The target is a bacterial protein containing an F5/8 type C domain, and the sequence used here may cover just one domain of it.

Target sequence: MNLSKAAKVTRVANGAAAGQTAVTSSSVDTTGSAAVEFLVLMGAITTGAATSVKLQGSSDDSNWSDLEGTGQTIADDDDNKVFILDLANSRYRYVRCVVSRATQDSVVDGIVARQYAADKEPVTHDSSTVGGSEFHHAPAAGTA

The starting design is a helical minibinder of 66 residues: QELIYYLFKIAETTNNYREYESALKKLIKLVGISEKELKELKKEAKENSVDYNDQIVKYIIEKEFQ

Folding the sequences together gives this model.
Amino acid sequence: MNLSKAAKVTRVANGAAAGQTAVTSSSVDTTGSAAVEFLVLMGAITTGAATSVKLQGSSDDSNWSDLEGTGQTIADDDDNKVFILDLANSRYRYVRCVVSRATQDSVVDGIVARQYAADKEPVTHDSSTVGGSEFHHAPAAGTA
Amino acid sequence: QELIYYLFKIAETTNNYREYESALKKLIKLVGISEKELKELKKEAKENSVDYNDQIVKYIIEKEFQ
Repeated sequence: MNLSKAAKVTRVANGAAAGQTAVTSSSVDTTGSAAVEFLVLMGAITTGAATSVKLQGSSDDSNWSDLEGTGQTIADDDDNKVFILDLANSRYRYVRCVVSRATQDSVVDGIVARQYAADKEPVTHDSSTVGGSEFHHAPAAGTA
Repeated sequence: QELIYYLFKIAETTNNYREYESALKKLIKLVGISEKELKELKKEAKENSVDYNDQIVKYIIEKEFQ
């Protein structure tokens, strides 16, 4: 299995410097790939930060419901960790990830989405968020 | 009536957005929700911070089952 041909990768949020405002990803349209995994990259977290992540769903890409049970609390000692929110099916066409930040600063280094269970393989990556995609099979030692 | 309740149960419990949209579209027609009402519900969805289709389902509950 070639993961880059079976799962569509999208950079859905850029890094956010130390701060206390929410980081909301761009929406993911689940048409054509019913399952979505969000990878939230946390940076430094100041002691006392009230930080959490959740998923939201929308039928119109404008009005969003929180998705029940998808909340994860990010602890003060979770610096430099990835948080995984994996959604196998959705009753909403559009899904997004929200990082809530409050009380003390935290850094978000980015959010990446991977859509899998695609209706059609190979998937196509969007050049607006993926700068390159290469498949390598057992390359020899040599110049990179 | 039987059909409205059946479609409502699909809309309430489905894990598939196409099935949700299909059931809801039929419900809107059967219940007789006007275009004016739908516009108001979209505004309410934004005010309530909820999905548009979920807002419509809430209205159907209030209109048909309460």

The site is made mostly of target loops. One stretch, from Gly57 to Ser65, is rich in small polar side chains. Another, from Asn89 to Arg93, carries the larger Arg91 and Tyr92, with Thr31 nearby.

Each variant is made from the best design so far, called the parent, and compared with it. All structures and all effects on binding are computed rather than measured.

What happens when the binder receives K46L+V50F? The variant ranks far worse. In the parent, Lys46 in helix 3 makes a backbone hydrogen bond to target Asn63, while Val50 in the following loop only grazes target Asn63, Trp64 and Ser65. The variant cannot be placed reliably on the target, so its contacts are unknown. Added hydrophobic bulk may suit this largely polar stretch poorly, but the two mutations cannot be judged separately.

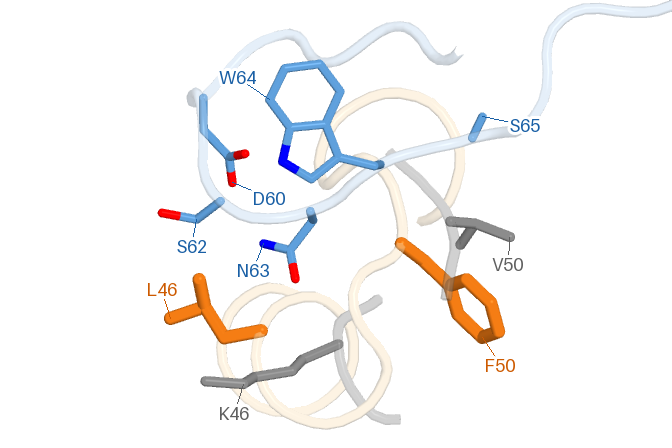
K46L+V50F is overlaid on the parent's pose near target Asn63, Trp64 and Ser65, with old side chains gray, new ones orange and target residues blue. Throughout, dashed lines are the polar contacts of just the one model drawn; the text follows the consensus of the predictions, so the two can differ.

How does E12N+D54N fare, with two acids exchanged for amides? It is predicted to be very harmful. Binder Glu12 in helix 1 bonds to target Arg91 through its backbone, whereas Asp54 in helix 4 hydrogen bonds to target Ser65 and Tyr92 and rests against the tyrosine. No dependable complex emerges for the variant. An amide generally accepts hydrogen bonds from hydroxyls less strongly than a carboxylate does, which makes D54N a plausible, unproven cause.

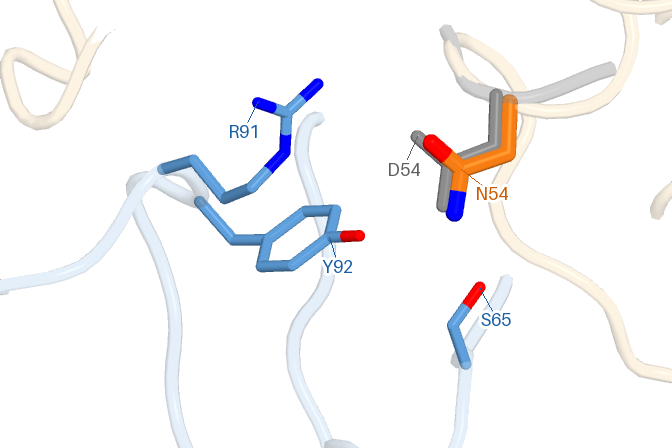
D54N is shown on the parent's pose with target Ser65, Arg91 and Tyr92.

What comes of E12Y+Y17E+R18K+Y52F? This set is computed to be strongly unfavorable, leaving the binding geometry uncertain. The parent's Tyr17, in helix 2, lies against target Arg91, Tyr92 and Arg93, hydrogen bonds to Thr31 and pairs its backbone with that of Ser90. Binder Arg18 and Tyr52 make only glancing contact, and Glu12 bonds through its backbone. Losing the ring at position 17 is therefore the likeliest explanation, though four mutations arrive together.

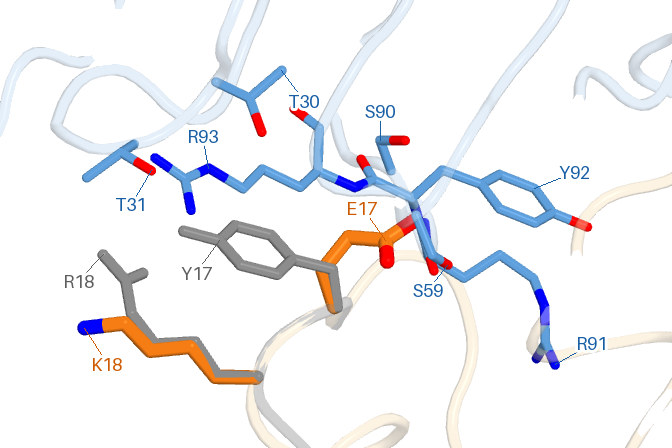
Y17E+R18K is laid over the parent's pose beside target Thr31 and Ser90 to Arg93.

What does D51T do by itself? It is predicted to weaken binding greatly. From its loop, binder Asp51 nestles against target Ser58, Ser59 and Tyr92, hydrogen bonds to both the side chain and backbone of Ser59, and uses its own backbone to bond to Ser65. Threonine would remove a possible repulsion from nearby target Asp60, yet it yields no trustworthy pose. Its branched, neutral side chain probably cannot reproduce the carboxylate's hydrogen bonds.

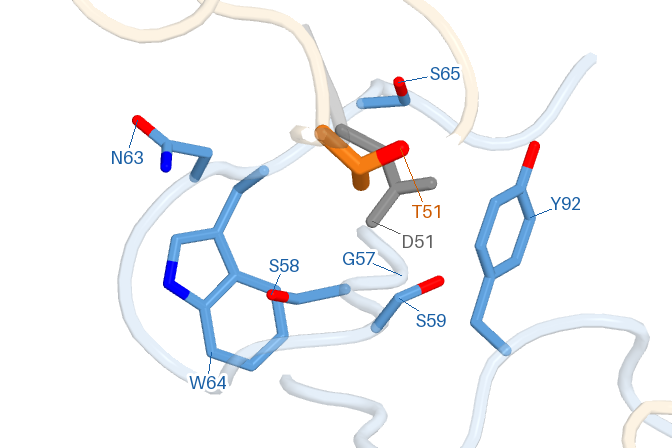
D51T appears on the parent's pose among target Ser58, Ser59, Ser65 and Tyr92.

And what of K42N, in helix 3? This variant ranks better and becomes the parent. Binder Lys42 only brushes target Asp60 and Asn63, while the new Asn42 forms a hydrogen bond to Asn63. A short amide can both donate and accept, and it has less flexibility to lose than lysine, which may explain the gain.

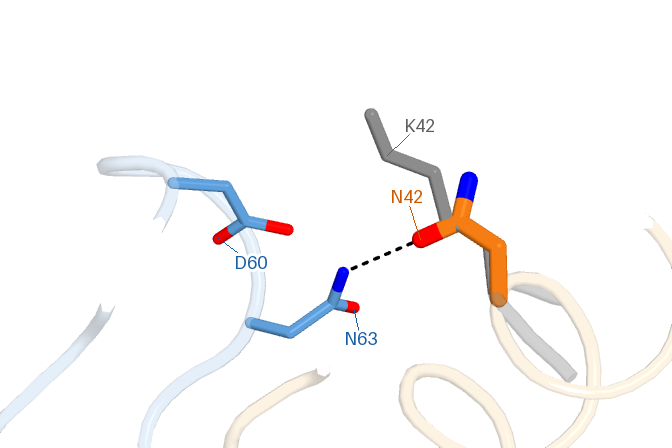
K42N is shown with target Asp60 and Asn63.

With Asn42 in place, how does S49G+N53Y compare? It is far inferior by the score, and its placement is unresolved. In the parent, loop residue Ser49 skims target Trp64 and Ser65, and Asn53 in helix 4 touches and hydrogen bonds to target Ser59. Glycine may loosen the binder loop that carries Asp51, although this pair alone cannot tell us which mutation matters.

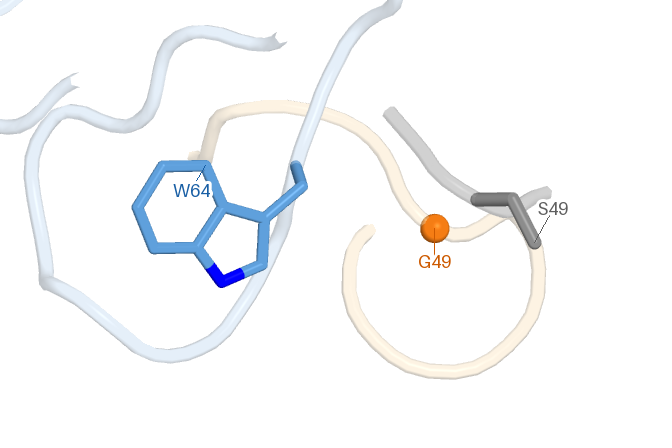
S49G is overlaid on the parent's pose next to target Trp64.

What if the pair is S49K+N53Y? This combination is predicted to be helpful, and both mutations are carried forward. Binder Lys49 remains in slight contact with target Trp64 and Ser65, and Tyr53 leans on target Ser59 without the former hydrogen bond. These contacts do not clearly explain the gain. However, the variant differs from the previous one only at position 49, so lysine is much preferred to glycine there, perhaps because it keeps the loop better ordered.

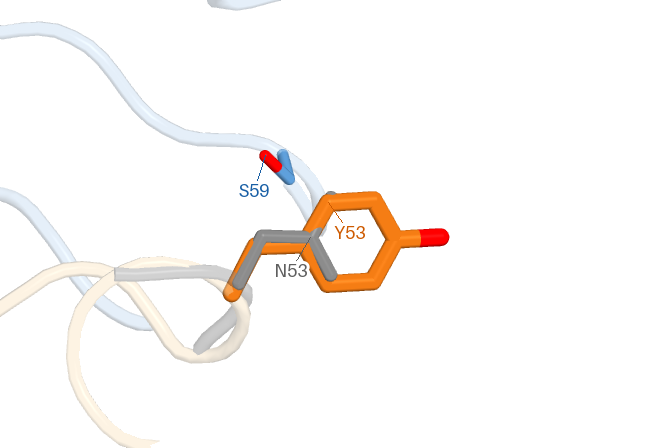
N53Y is shown beside target Ser59.

How does the new parent respond to Y20R+K49G? The result ranks far worse, with no credible docking arrangement. Binder Tyr20 in helix 2 lies against target Arg91, and an arginine here would replace that aromatic contact with a like charge. Glycine also returns to position 49, where it has already fared poorly. Either change could account for the loss.

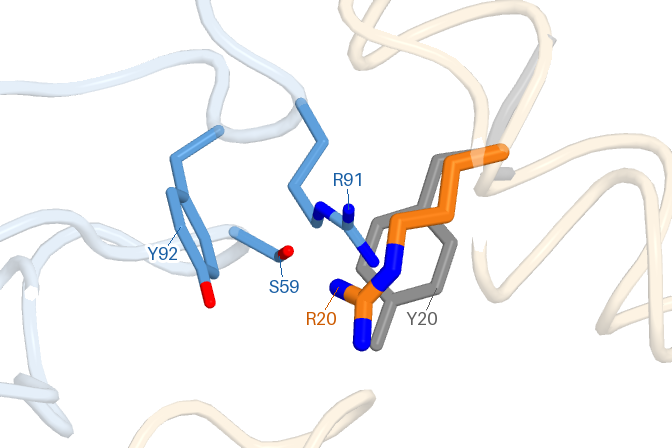
Y20R is placed on the parent's pose near target Ser59, Arg91 and Tyr92.

What follows from A11M+D51Y? Predicted binding weakens sharply, and the new contacts cannot be established. Binder Ala11 in helix 1 makes a backbone hydrogen bond to target Arg91, and methionine adds bulk at that spot. At position 51, a large ring replaces the compact carboxylate bonded to target Ser59. The result agrees with a need for aspartate there, though methionine may contribute.

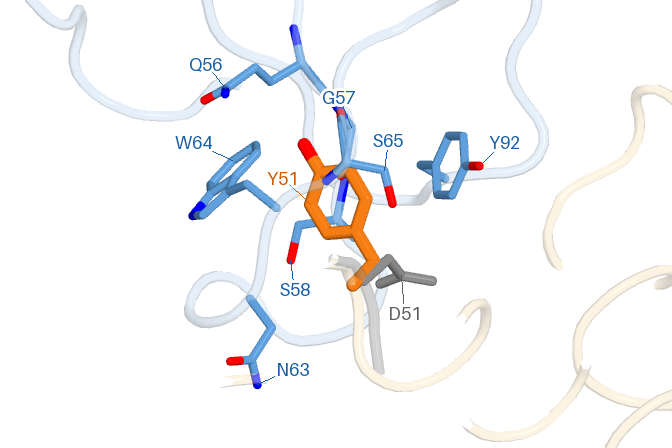
D51Y is superimposed on the parent's pose with target Ser58, Trp64, Ser65 and Tyr92.

Where does Y17W+L24V+K26E+Y52W land? It is superior by the score, and all four mutations pass into the parent. Binder Trp17 keeps the tyrosine's packing against target Thr31, Arg91, Tyr92 and Arg93. It gives up the hydrogen bond to Thr31 but restores the backbone pairing with Ser90, which the immediate parent lacks. Binder Trp52 settles against target Asp60, which Tyr52 hardly reaches, while Val24 and Glu26 have no consistent contact with the target.

Elsewhere, the bond from binder Asn42 to target Asn63 disappears. The broader indole rings may more than repay these lost bonds by covering more surface, but no single mutation can take the credit.

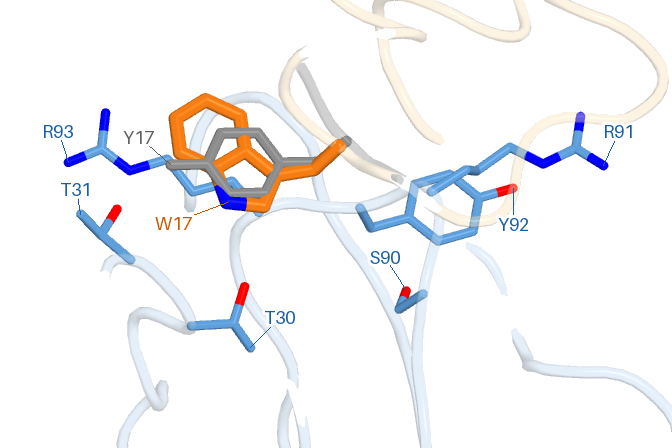
Y17W is shown with target Thr31, Ser90, Arg91, Tyr92 and Arg93.

What is the effect of E12Q+N15S+R18L+D51T? It is computed to be highly unfavorable, and no reliable pose results. The parent's Glu12 and Arg18 are peripheral, but its loop residue Asn15 touches target Asn89 and shares a backbone hydrogen bond with Ser90. Serine might disturb that arrangement. Since D51T alone is very damaging in the starting design, losing the aspartate's bonds to target Ser59 may be explanation enough.

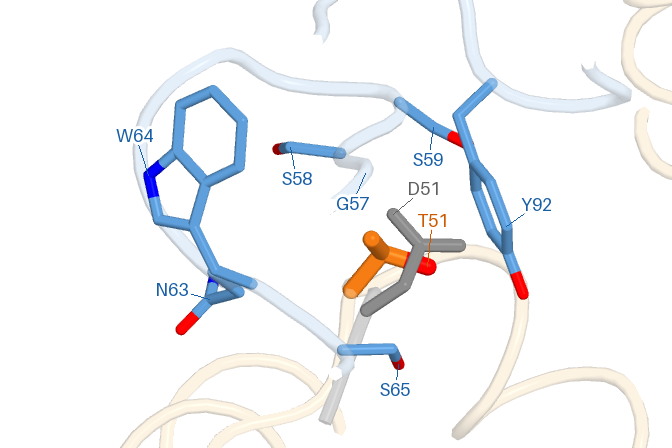
D51T is drawn on the parent's pose with target Ser58, Ser59, Asn63, Ser65 and Tyr92.

How does the single mutation Y20W turn out? It ranks far worse. Binder Tyr20 contacts target Arg91, and Trp20 keeps that contact while also reaching target Tyr92, so the contacts do not explain the drop. The larger ring might strain the packing around it. Touching more of the target does not by itself make a better design.

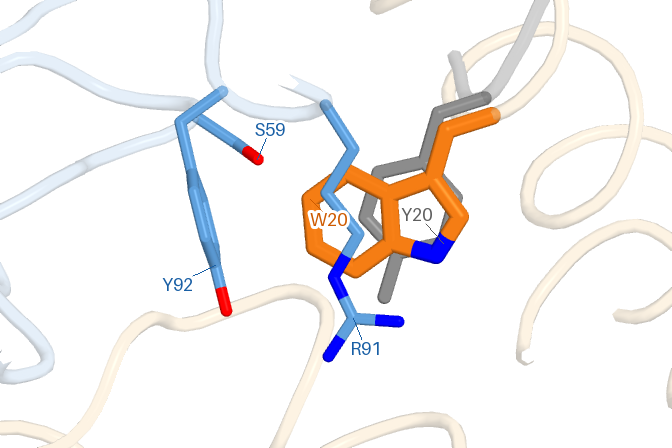
Y20W is shown near target Ser59, Arg91 and Tyr92.

What about A11L, in helix 1? This mutation is predicted to be very harmful, and the binder's position becomes uncertain. Ala11 bonds to target Arg91 through its backbone, which leucine could do in principle. The larger side chain may instead crowd the binder's own helices and displace that backbone, a reading that also fits the earlier variant containing A11M.

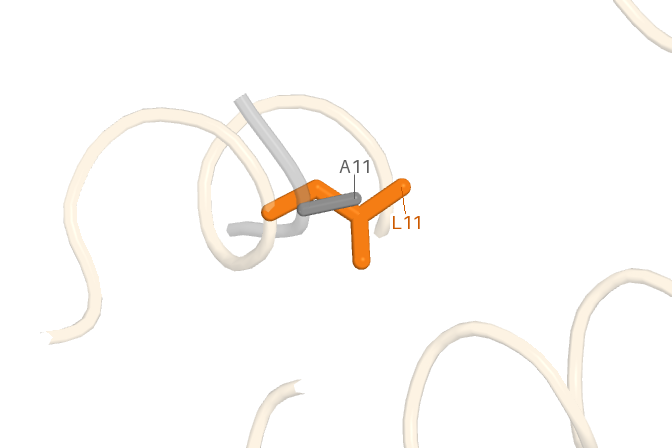
A11L is overlaid on the parent's pose, with no target residue close enough to be drawn.

What does W17E+D54I bring? It is far inferior to the parent by the score and gives no dependable model of the complex. Glutamate might seem a natural partner for target Arg91 and Arg93, but it lacks the flat face that binder Trp17 lays against them. Isoleucine's side chain cannot make the hydrogen bonds from binder Asp54 to target Ser65 and Tyr92. Both losses plausibly matter, though neither is tested alone.

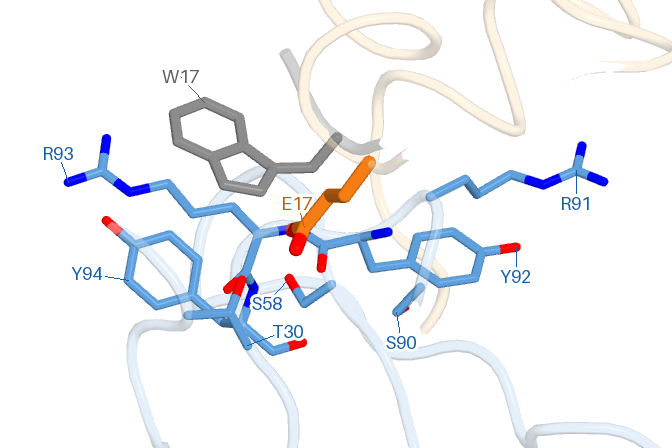
W17E is set on the parent's pose beside target Ser90, Arg91, Tyr92 and Arg93.

How does R18E+K46M+D51A+D54E perform? It is predicted to weaken binding substantially, and its contacts remain undetermined. Binder Arg18 is marginal, but Lys46 in this parent hydrogen bonds to the side chain and backbone of target Ser62, besides its backbone bond to Asn63. Methionine lacks lysine's amino group, alanine removes the carboxylate at 51, and glutamate extends the one at 54 by a carbon. Together they probably disrupt much of the bonding to the target's serines.

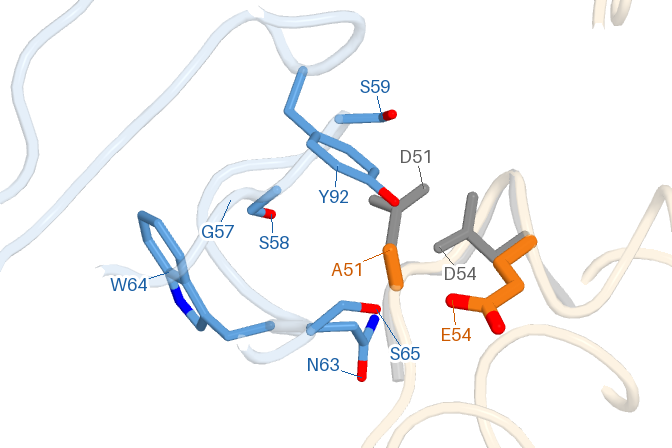
D51A+D54E is laid over the parent's pose among target Ser58, Ser59, Ser65 and Tyr92.

What happens with Y53I? The change is computed to be strongly unfavorable. Binder Tyr53 rests on target Ser59, whereas the isoleucine variant cannot be positioned with confidence. Both asparagine and tyrosine support a complex, so a ring is not strictly required. Isoleucine's branching near the backbone, or its lack of any polar group, may fit poorly beside the serine.

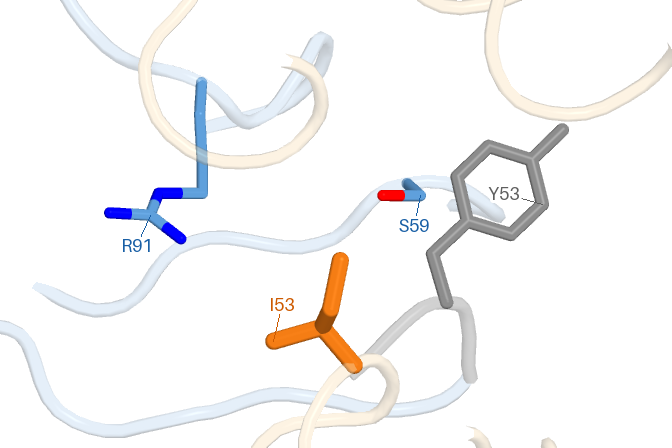
Y53I appears on the parent's pose with target Ser59 and Arg91.

The best design overall carries Y17W+L24V+K26E+K42N+S49K+Y52W+N53Y. It ranks far better than the starting design, and its interface is predicted with confidence.

Final sequence: QELIYYLFKIAETTNNWREYESAVKELIKLVGISEKELKELNKEAKENKVDWYDQIVKYIIEKEFQ

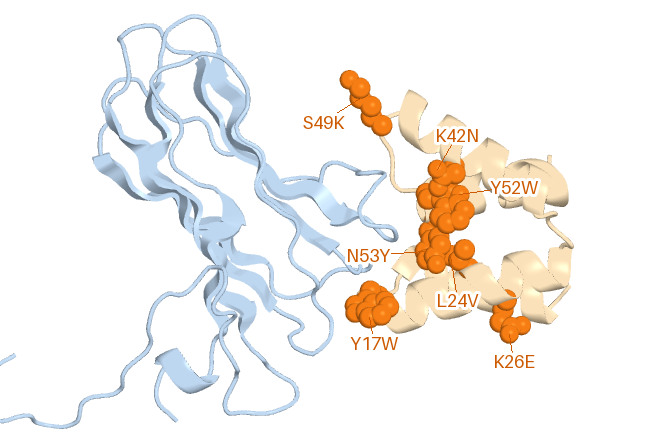
The final complex is shown with the target pale blue, the binder pale orange and side chains that differ from the start as orange spheres.

The predictions favor a binder that meets each part of this site with its own chemistry. Against the target loop from Asn89 to Arg93, they favor an aromatic ring at binder position 17, tryptophan in the best design, and tyrosine at 20. Backbone hydrogen bonds from binder positions 11, 15 and 17 support that packing, and position 11 is best kept small.

Against the target's serines and Tyr92, they favor short carboxylates at binder positions 51 and 54, with the clearest evidence for Asp51. Binder Lys46 adds hydrogen bonds to target Ser62, while Trp52 and Tyr53 cover target Asp60 and Ser59, respectively.

The clearest things to avoid in the binder are leucine at 11, tryptophan at 20, glycine at 49, threonine at 51 and isoleucine at 53. Glutamate at 17 and replacements of Lys46 or Asp54 also appear disfavored, although that evidence comes only from combined mutations.